Scientist: How does a binder grip a patch of helices and loops where acidic, basic and greasy side chains sit close together? Ours is a nanobody, numbered sequentially along its chain, facing a bacterial HTH arsR-type domain-containing protein.

Target: MHLITVKLEEVFQALADRTRIRIMRLLVDTGEEICLCELVDSLQELQYKLSRHLKTLRQAGLLTTIKDGRWLYHRLVTGSPTMGPLSDLIRSVPDEDDVFSGDLARFRERICLREDGRCRVGIQTSDLATGAR

Starting nanobody: QVQLQESGGGLVQPGGSLRLSCTASESLSSFYYMGWYRQISGKERELVARIFSIDGFADYSDSVKGRFTITRDNTKNTVYLQMNSLKRGDTAVYYCNARLWTEYGAEDIWGQGTQVTVSS

This is the structural model for those sequences.
């Protein structure tokens, strides 16, 4: 069996962060593979912070990566029996302050910059691209 | 098991129009998105258009923007592709596609394919 096996407490620890929940929600809502630049523009968070969050989610077995040229795409892990129930939980979180819908709306604007369905341009919000701390 | 039934292909002259339909065997809300890919002879299958379940957002390839429109009817579990201003380069087999989540991850379901031929 080649499925990634992680302890459930590590999964919950990885999800105990507001930004990581926003990343997961966007992926669960769209079923997309999304590059870091698109996440920066969608969530309006600093690139280095999102990069660290993505690493945490990958190490918890929640995300995998796909390389296509110089672009690295992130997507939900396949072949794990816990991902279905977990995705349902993420989908059920109330969006009381329109945070998730805001992320999705900005993603919809950003994804229009793709050519043939693939990323071609970097971060459009320049102050977020520099790694400003 | 999800089934996709396509219809509406055929022969048309350049500048003409066709409407493709794809009906799913279950609710459209079960999918992340539905849409069409096409395979031009001798080339790989490419995205044409798709519409997302969560918000109805429509995504188009650059080659069809402004000419094709994807819409949905949730009561009939059907998506439609209205193809206007058709060009010879649009000649291809058009495949209905749906992307859904399973216990094993996201999966793509494909229709049987419908030939569209643009010829004078």
């Amino acid at each position: 069996m080649h499925l990634i096996t992680v302890k459930l407490e590590e999964v919950f620890q990885a999800l105990a962060d507001r930004t990581r929940i926003r990343i997961m929600r966007l992926l669960v809502d769209t079923g997309e593979e999304i590059c870091l630049c698109e996440l920066v523009d969608s969530l309006q968070e600093l690139q280095y912070k999102l990069s660290r969050h993505l690493k945490t989610l990958r190490q918890a077995g929640l995300l995998t990566t796909i390389k296509d040229g110089r672009w690295l795409y992130h997507r939900l892990v396949t072949g794990s029996p816990t991902m279905g129930p977990l995705s349902d939980l993420i989908r059920s979180v109330p969006d009381e302050d329109d945070v998730f819908s805001g992320d999705l709306a900005r993603f919809r604007e950003r994804i229009c910059l793709r050519e043939d369905g693939r990323c071609r341009v970097g971060i459009q919000t320049s102050d977020l691209a520099t790694g400003a701390r | 098991q999800v089934q996709l039934q396509e219809s509406g292909g055929g022969l048309v002259q350049p500048g003409g129009s066709l409407r493709l339909s794809c009906t799913a065997s279950e609710s459209l809300s079960s999918f992340y998105y539905m849409g069409w890919y096409r395979q031009i002879s001798g080339k790989e299958r490419e995205l044409v258009a798709r519409i997302f379940s969560i918000d109805g957002f429509a995504d188009y390839s650059d080659s069809v923007k402004g000419r094709f429109t994807i819409t949905r009817d949730n009561t009939k579990n059907t998506v439609y592709l209205q193809m206007n201003s058709l060009k010879r380069g649009d000649t291809a087999v058009y495949y209905c596609n749906a992307r859904l989540w399973t216990e094993y991850g996201a999966e793509d379901i494909w229709g049987q394919g419908t030939q569209v031929t643009v010829s004078s």

Colleague: Structures and binding changes alike are computed here, with nothing measured. Initially, the nanobody's CDR1 rests on target T30 and G31, its CDR2 reaches E32, L104, R108 and I111, and its CDR3 meets G31, G79 and G84. Each trial alters the working design, the best nanobody so far.

Scientist: Should Y to I at position 32 be avoided?

Colleague: No, it boosts predicted binding, and we carry it forward. In CDR1, tyrosine lies against target T30 and G31, whereas isoleucine keeps only T30. The pose shifts, bringing new hydrogen bonds from binder S29 to target R91 and binder W101 to the V28 backbone, while contacts with I111 and the G31 and G79 backbones go. The smaller side chain may let the nanobody settle differently.

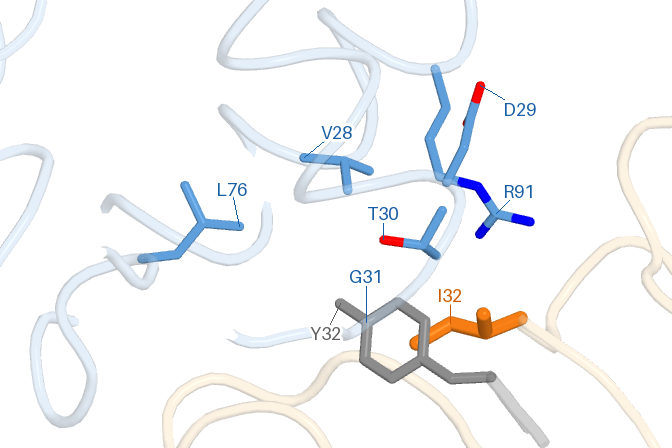
Y to I at position 32 near target T30 and G31, with the old side chain gray, the new one orange and target residues blue. The close-ups each come from a single predicted structure, whose polar contacts are dashed; only those that persist from model to model count as bonds in the text.

Scientist: Does binding survive intact with S to Y at position 29, Y to N at 33, F to L at 57 and Y to N at 104?

Colleague: No, it weakens sharply in the prediction, and no reliable pose emerges. Beforehand, the S29 backbone bonds to target R91 and F57 leans on R108, while both tyrosines only graze the target. No single swap can be blamed.

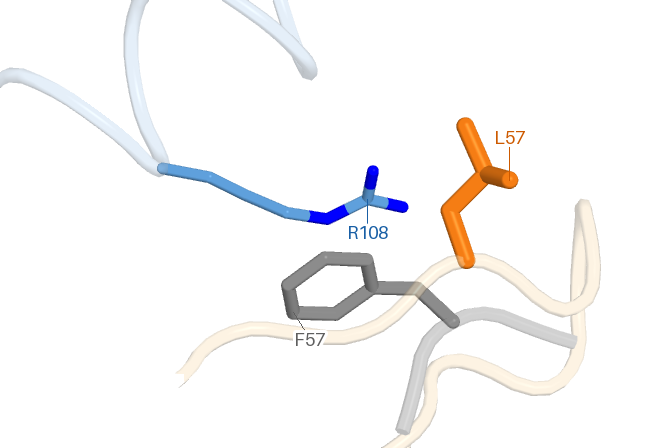
F to L at position 57, beside target R108.

Scientist: True or false: relative to the working design, I to V at position 54 would favor binding.

Colleague: True, as modelled, so valine stays. This CDR2 residue rests against target D29 with or without the extra carbon, so the contacts don't explain the gain.

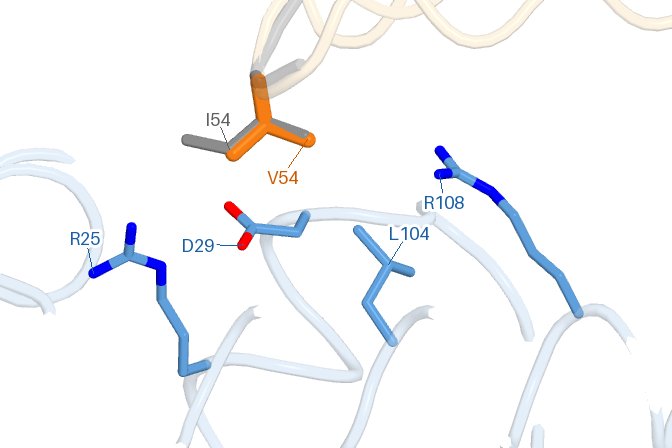
I to V at position 54, with target D29, L104 and R108.

Scientist: Characterise the binding outcome of F to Q at position 52.

Colleague: Greatly impaired binding is predicted. The CDR2 phenylalanine lies against target R108, and with glutamine the model cannot place the nanobody confidently. In this pose, the ring may supply packing that a flexible amide cannot replace.

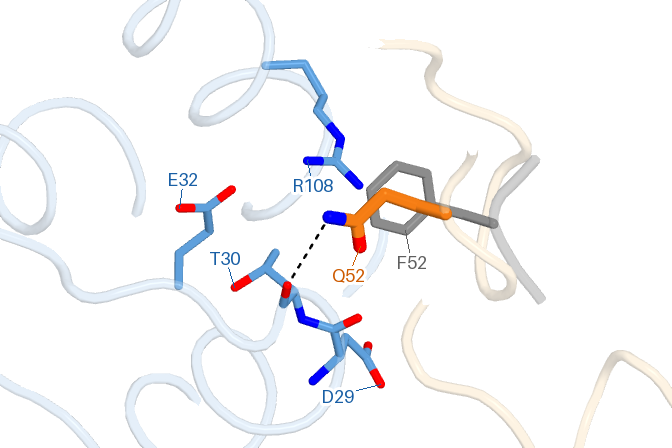
F to Q at position 52, with target T30, E32 and R108.

Scientist: Summarise the consequence of combining F to Q at position 52, V to I at 54, W to R at 101 and E to K at 103.

Colleague: Enhanced binding is predicted, making this the working design. The pose shifts. Q52 trades target R108 for packing on T30 and a hydrogen bond to its backbone, and I54 touches L104 as well as D29.

In CDR3, R101 keeps tryptophan's bond to the target V28 backbone but exchanges packing on V28, L76 and S87 for R91, despite their like charges. Position 103 moves its backbone bond from target G79 to G84, and binder Y104 takes over G79. Binder F57 regains I111, while CDR1's bonds to R91 vanish. No swap earns the credit alone, but glutamine's effect evidently depends on its company.

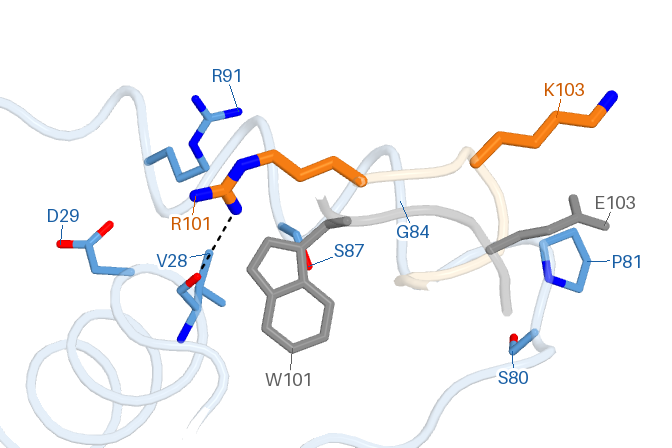
W to R at position 101 and E to K at 103, with target V28, G84 and R91.

Scientist: Should we avoid I to S at position 32, F to M at 57, G to Y at 105 and A to S at 106 together?

Colleague: Yes, predicted binding drops steeply, leaving no dependable pose. I32 normally covers target T30 and G31, F57 covers R108 and I111, and the other two barely reach the target. Lost packing or added bulk could each be responsible.

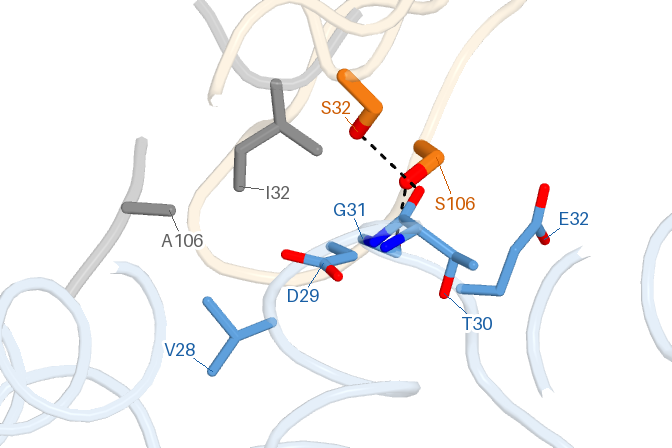
I to S at position 32 and A to S at 106, with target T30 and G31.

Scientist: Does binding survive G to S at position 105 intact?

Colleague: No, it is expected to weaken greatly. This CDR3 glycine skims target M83 and G84. Serine meets T78 instead, and binder R101 loses its bond to V28. Perhaps the loop needs glycine's small size or backbone freedom.

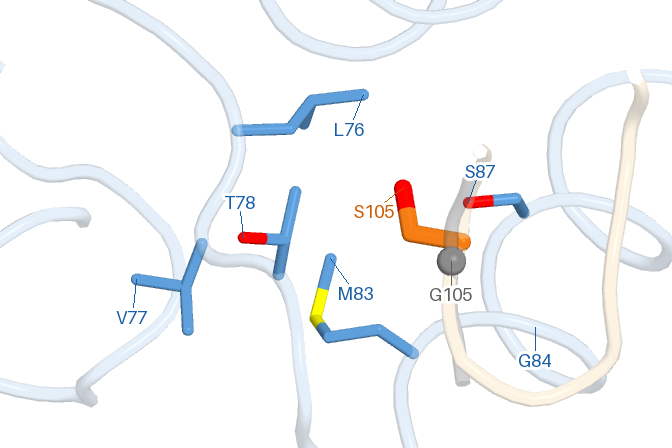
G to S at position 105, with target T78, M83 and G84.

Scientist: True or false: F to Y at position 57 would favor binding.

Colleague: False; predicted binding is essentially unaffected, so phenylalanine stays. Both rings lie against target R108 and I111, and the hydroxyl seems to add nothing.

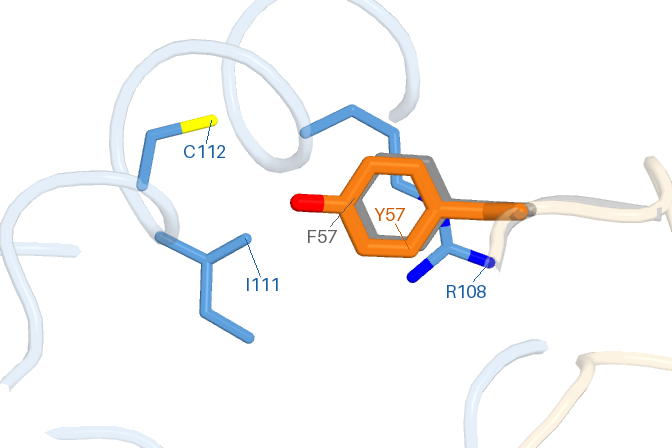
F to Y at position 57, beside target R108 and I111.

Scientist: Characterise the outcome of F to W at position 57.

Colleague: Roughly unchanged binding in the model, and again phenylalanine stays. Tryptophan covers the same target pair, suggesting room for various aromatic rings. Binder I54 loses target L104, and R101 its V28 bond, at little apparent cost.

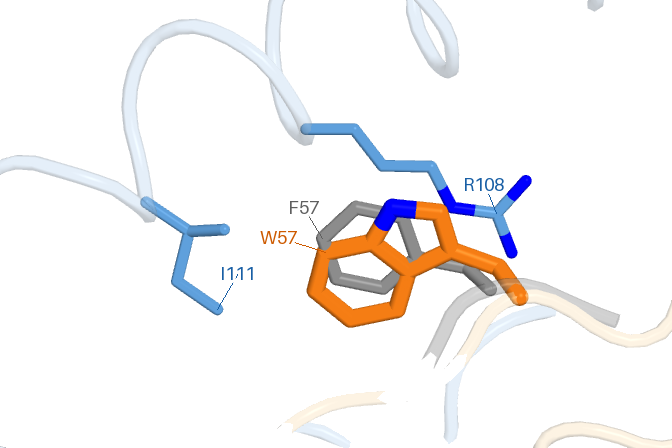
F to W at position 57, beside target R108 and I111.

Scientist: Summarise the consequence of R to G at position 50.

Colleague: Much reduced binding is predicted, with no trustworthy pose. This CDR2 arginine forms a salt bridge with target E32, which glycine cannot do. That pairing is probably an anchor, though glycine might also loosen the nanobody's own structure.

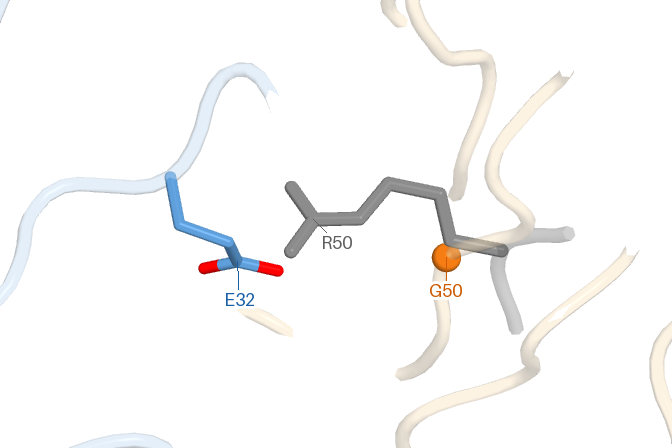
R to G at position 50, opposite target E32.

Scientist: Should Y to K at position 104 be avoided?

Colleague: Yes, computed binding falls a long way. The CDR3 tyrosine lies along target G79, S80 and P81. Lysine retains the backbone bond to G79 and touches G79 and S80, but loses P81. Aromatic rings pack well against proline, which may be what the charged chain misses.

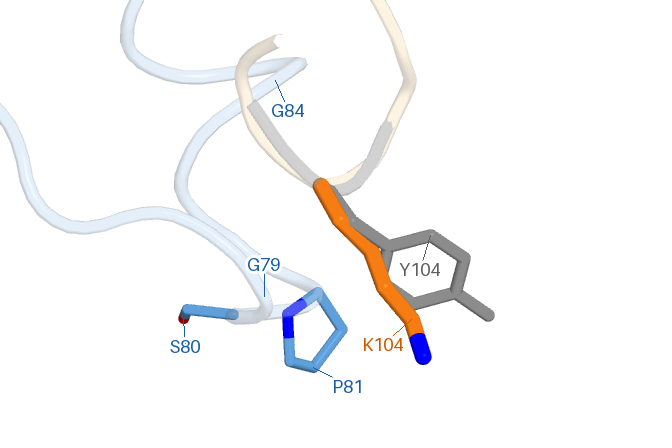
Y to K at position 104, along target G79, S80 and P81.

Scientist: Does binding survive Q to L at position 52 intact?

Colleague: No, the model has it weakening severely. Leucine still touches target T30 but cannot hydrogen-bond to its backbone. Binder I54, F57 and R101 also lose their hold on target L104, I111 and V28, respectively. The amide appears to steady this pose, although the earlier one manages with phenylalanine.

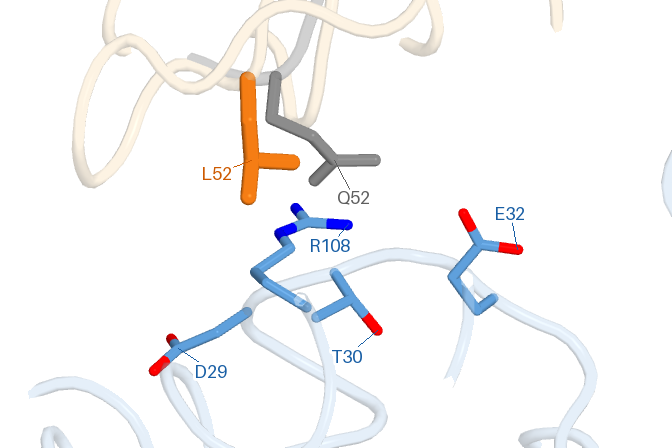
Q to L at position 52, beside target T30.

Scientist: True or false: combining I to V at position 32, Y to F at 33, Y to T at 104 and G to T at 105 would favor binding.

Colleague: False; it would strongly disfavor predicted binding, and the pose becomes uncertain. The CDR1 swaps trim residues resting on target T30 and G31. The others remove the ring beside P81 and the glycine near G84. Both CDR3 positions are sensitive to single swaps, making them plausible but unproven causes.

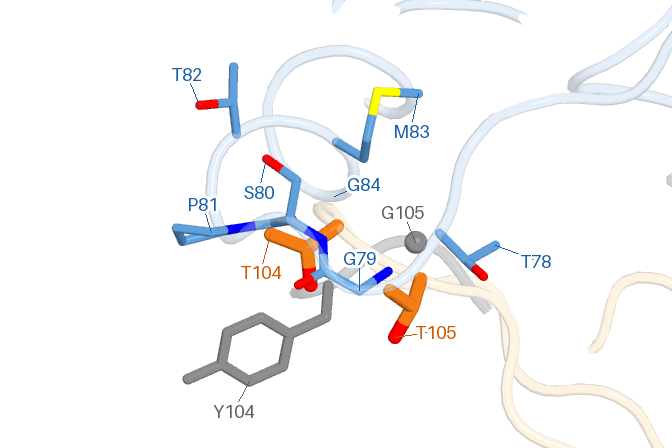
Y to T at position 104 and G to T at 105, overlaid on the earlier design's pose near target T78 through G84.

Scientist: Characterise the outcome of R to G at position 101.

Colleague: Heavily impaired binding, by prediction. Arginine bonds to the target V28 backbone and lies against R91, while glycine holds no lasting contact. Since tryptophan also reaches V28, size and hydrogen bonding may matter more than charge.

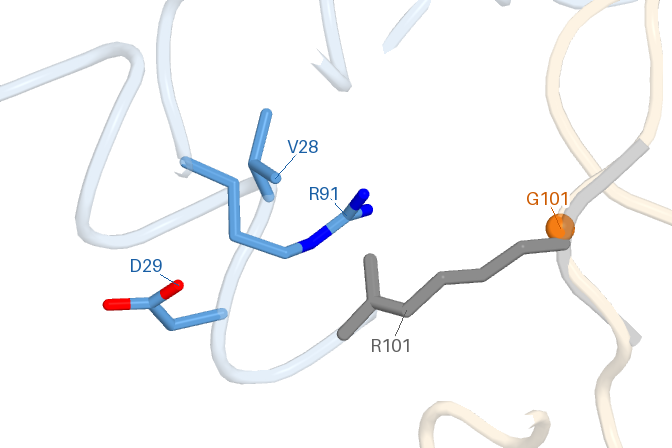
R to G at position 101, with target V28 and R91.

Scientist: Summarise the consequence of D to N at position 55, F to Y at 57, R to F at 101 and Y to E at 104 together.

Colleague: Sharply reduced binding is expected, without a convincing pose. The swaps remove the charge that pairs with target R108, the side chain donating a hydrogen bond to V28, and the ring on P81. Tyrosine at 57 is tolerated alone, so suspicion falls on the others.

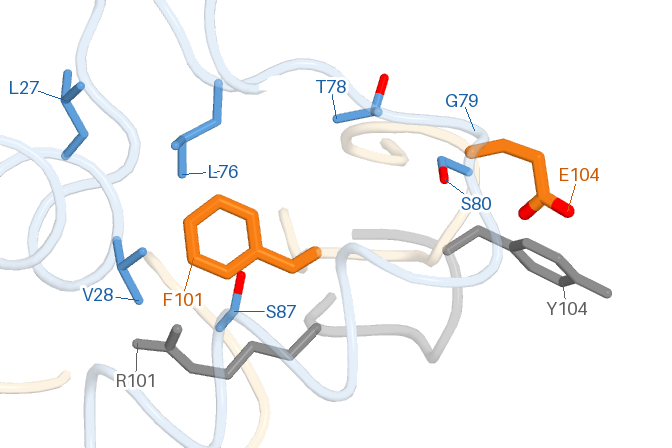
R to F at position 101 and Y to E at 104, overlaid on the earlier design's pose near target V28, G79 and S80.

Scientist: Should we avoid F to Y at position 57, R to F at 101, K to G at 103 and A to S at 106 together?

Colleague: Yes, modelled binding plunges, and no pose is dependable. Phenylalanine's ring cannot replace arginine's bond to target V28, and glycine may loosen the backbone where K103 meets target G84. A106 only brushes target T78. The causes can't be separated.

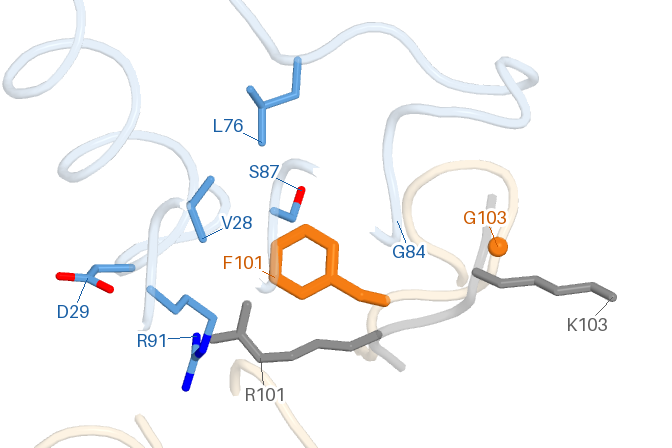
R to F at position 101 and K to G at 103, with target V28, G84 and R91.

Scientist: Which design comes out best, and what does this target want?

Colleague: The best carries I32, Q52, R101 and K103, with position 54 back at isoleucine. Its predicted binding is far better than the start's, with moderate confidence in the interface.

Final nanobody: QVQLQESGGGLVQPGGSLRLSCTASESLSSFIYMGWYRQISGKERELVARIQSIDGFADYSDSVKGRFTITRDNTKNTVYLQMNSLKRGDTAVYYCNARLRTKYGAEDIWGQGTQVTVSS

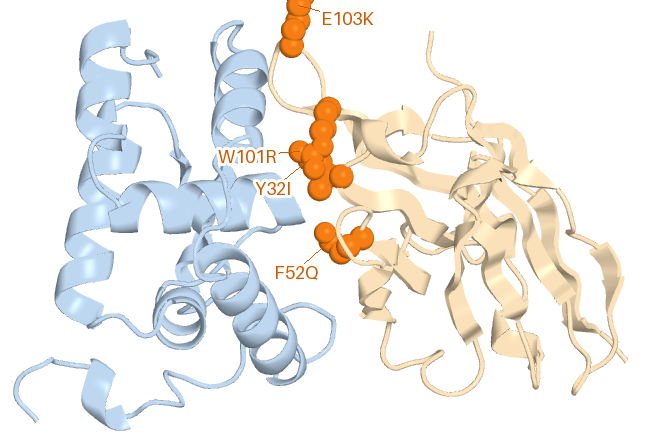
The whole final complex, with the target pale blue, the binder pale orange and side chains that differ from the start as orange spheres.

Colleague: The predictions favor a binder that pairs with the target's charges and reaches its exposed backbone. In CDR2, that means R50 opposite target E32, an aromatic ring at 57 over R108 and I111, and, in this pose, Q52 bonding to T30. D55 also pairs with R108, though it is never swapped alone. Branched hydrophobic side chains suit positions 32 and 54, beside target T30 and D29.

In CDR3, they favor a large hydrogen-bond donor at 101 for target V28, backbone bonds from 103 and 104 to G84 and G79, tyrosine at 104 against P81, and glycine at 105. They argue against stripping the side chain from 50 or 101, putting leucine at 52 or lysine at 104, enlarging 105, and assuming that a swap behaves alike in every background.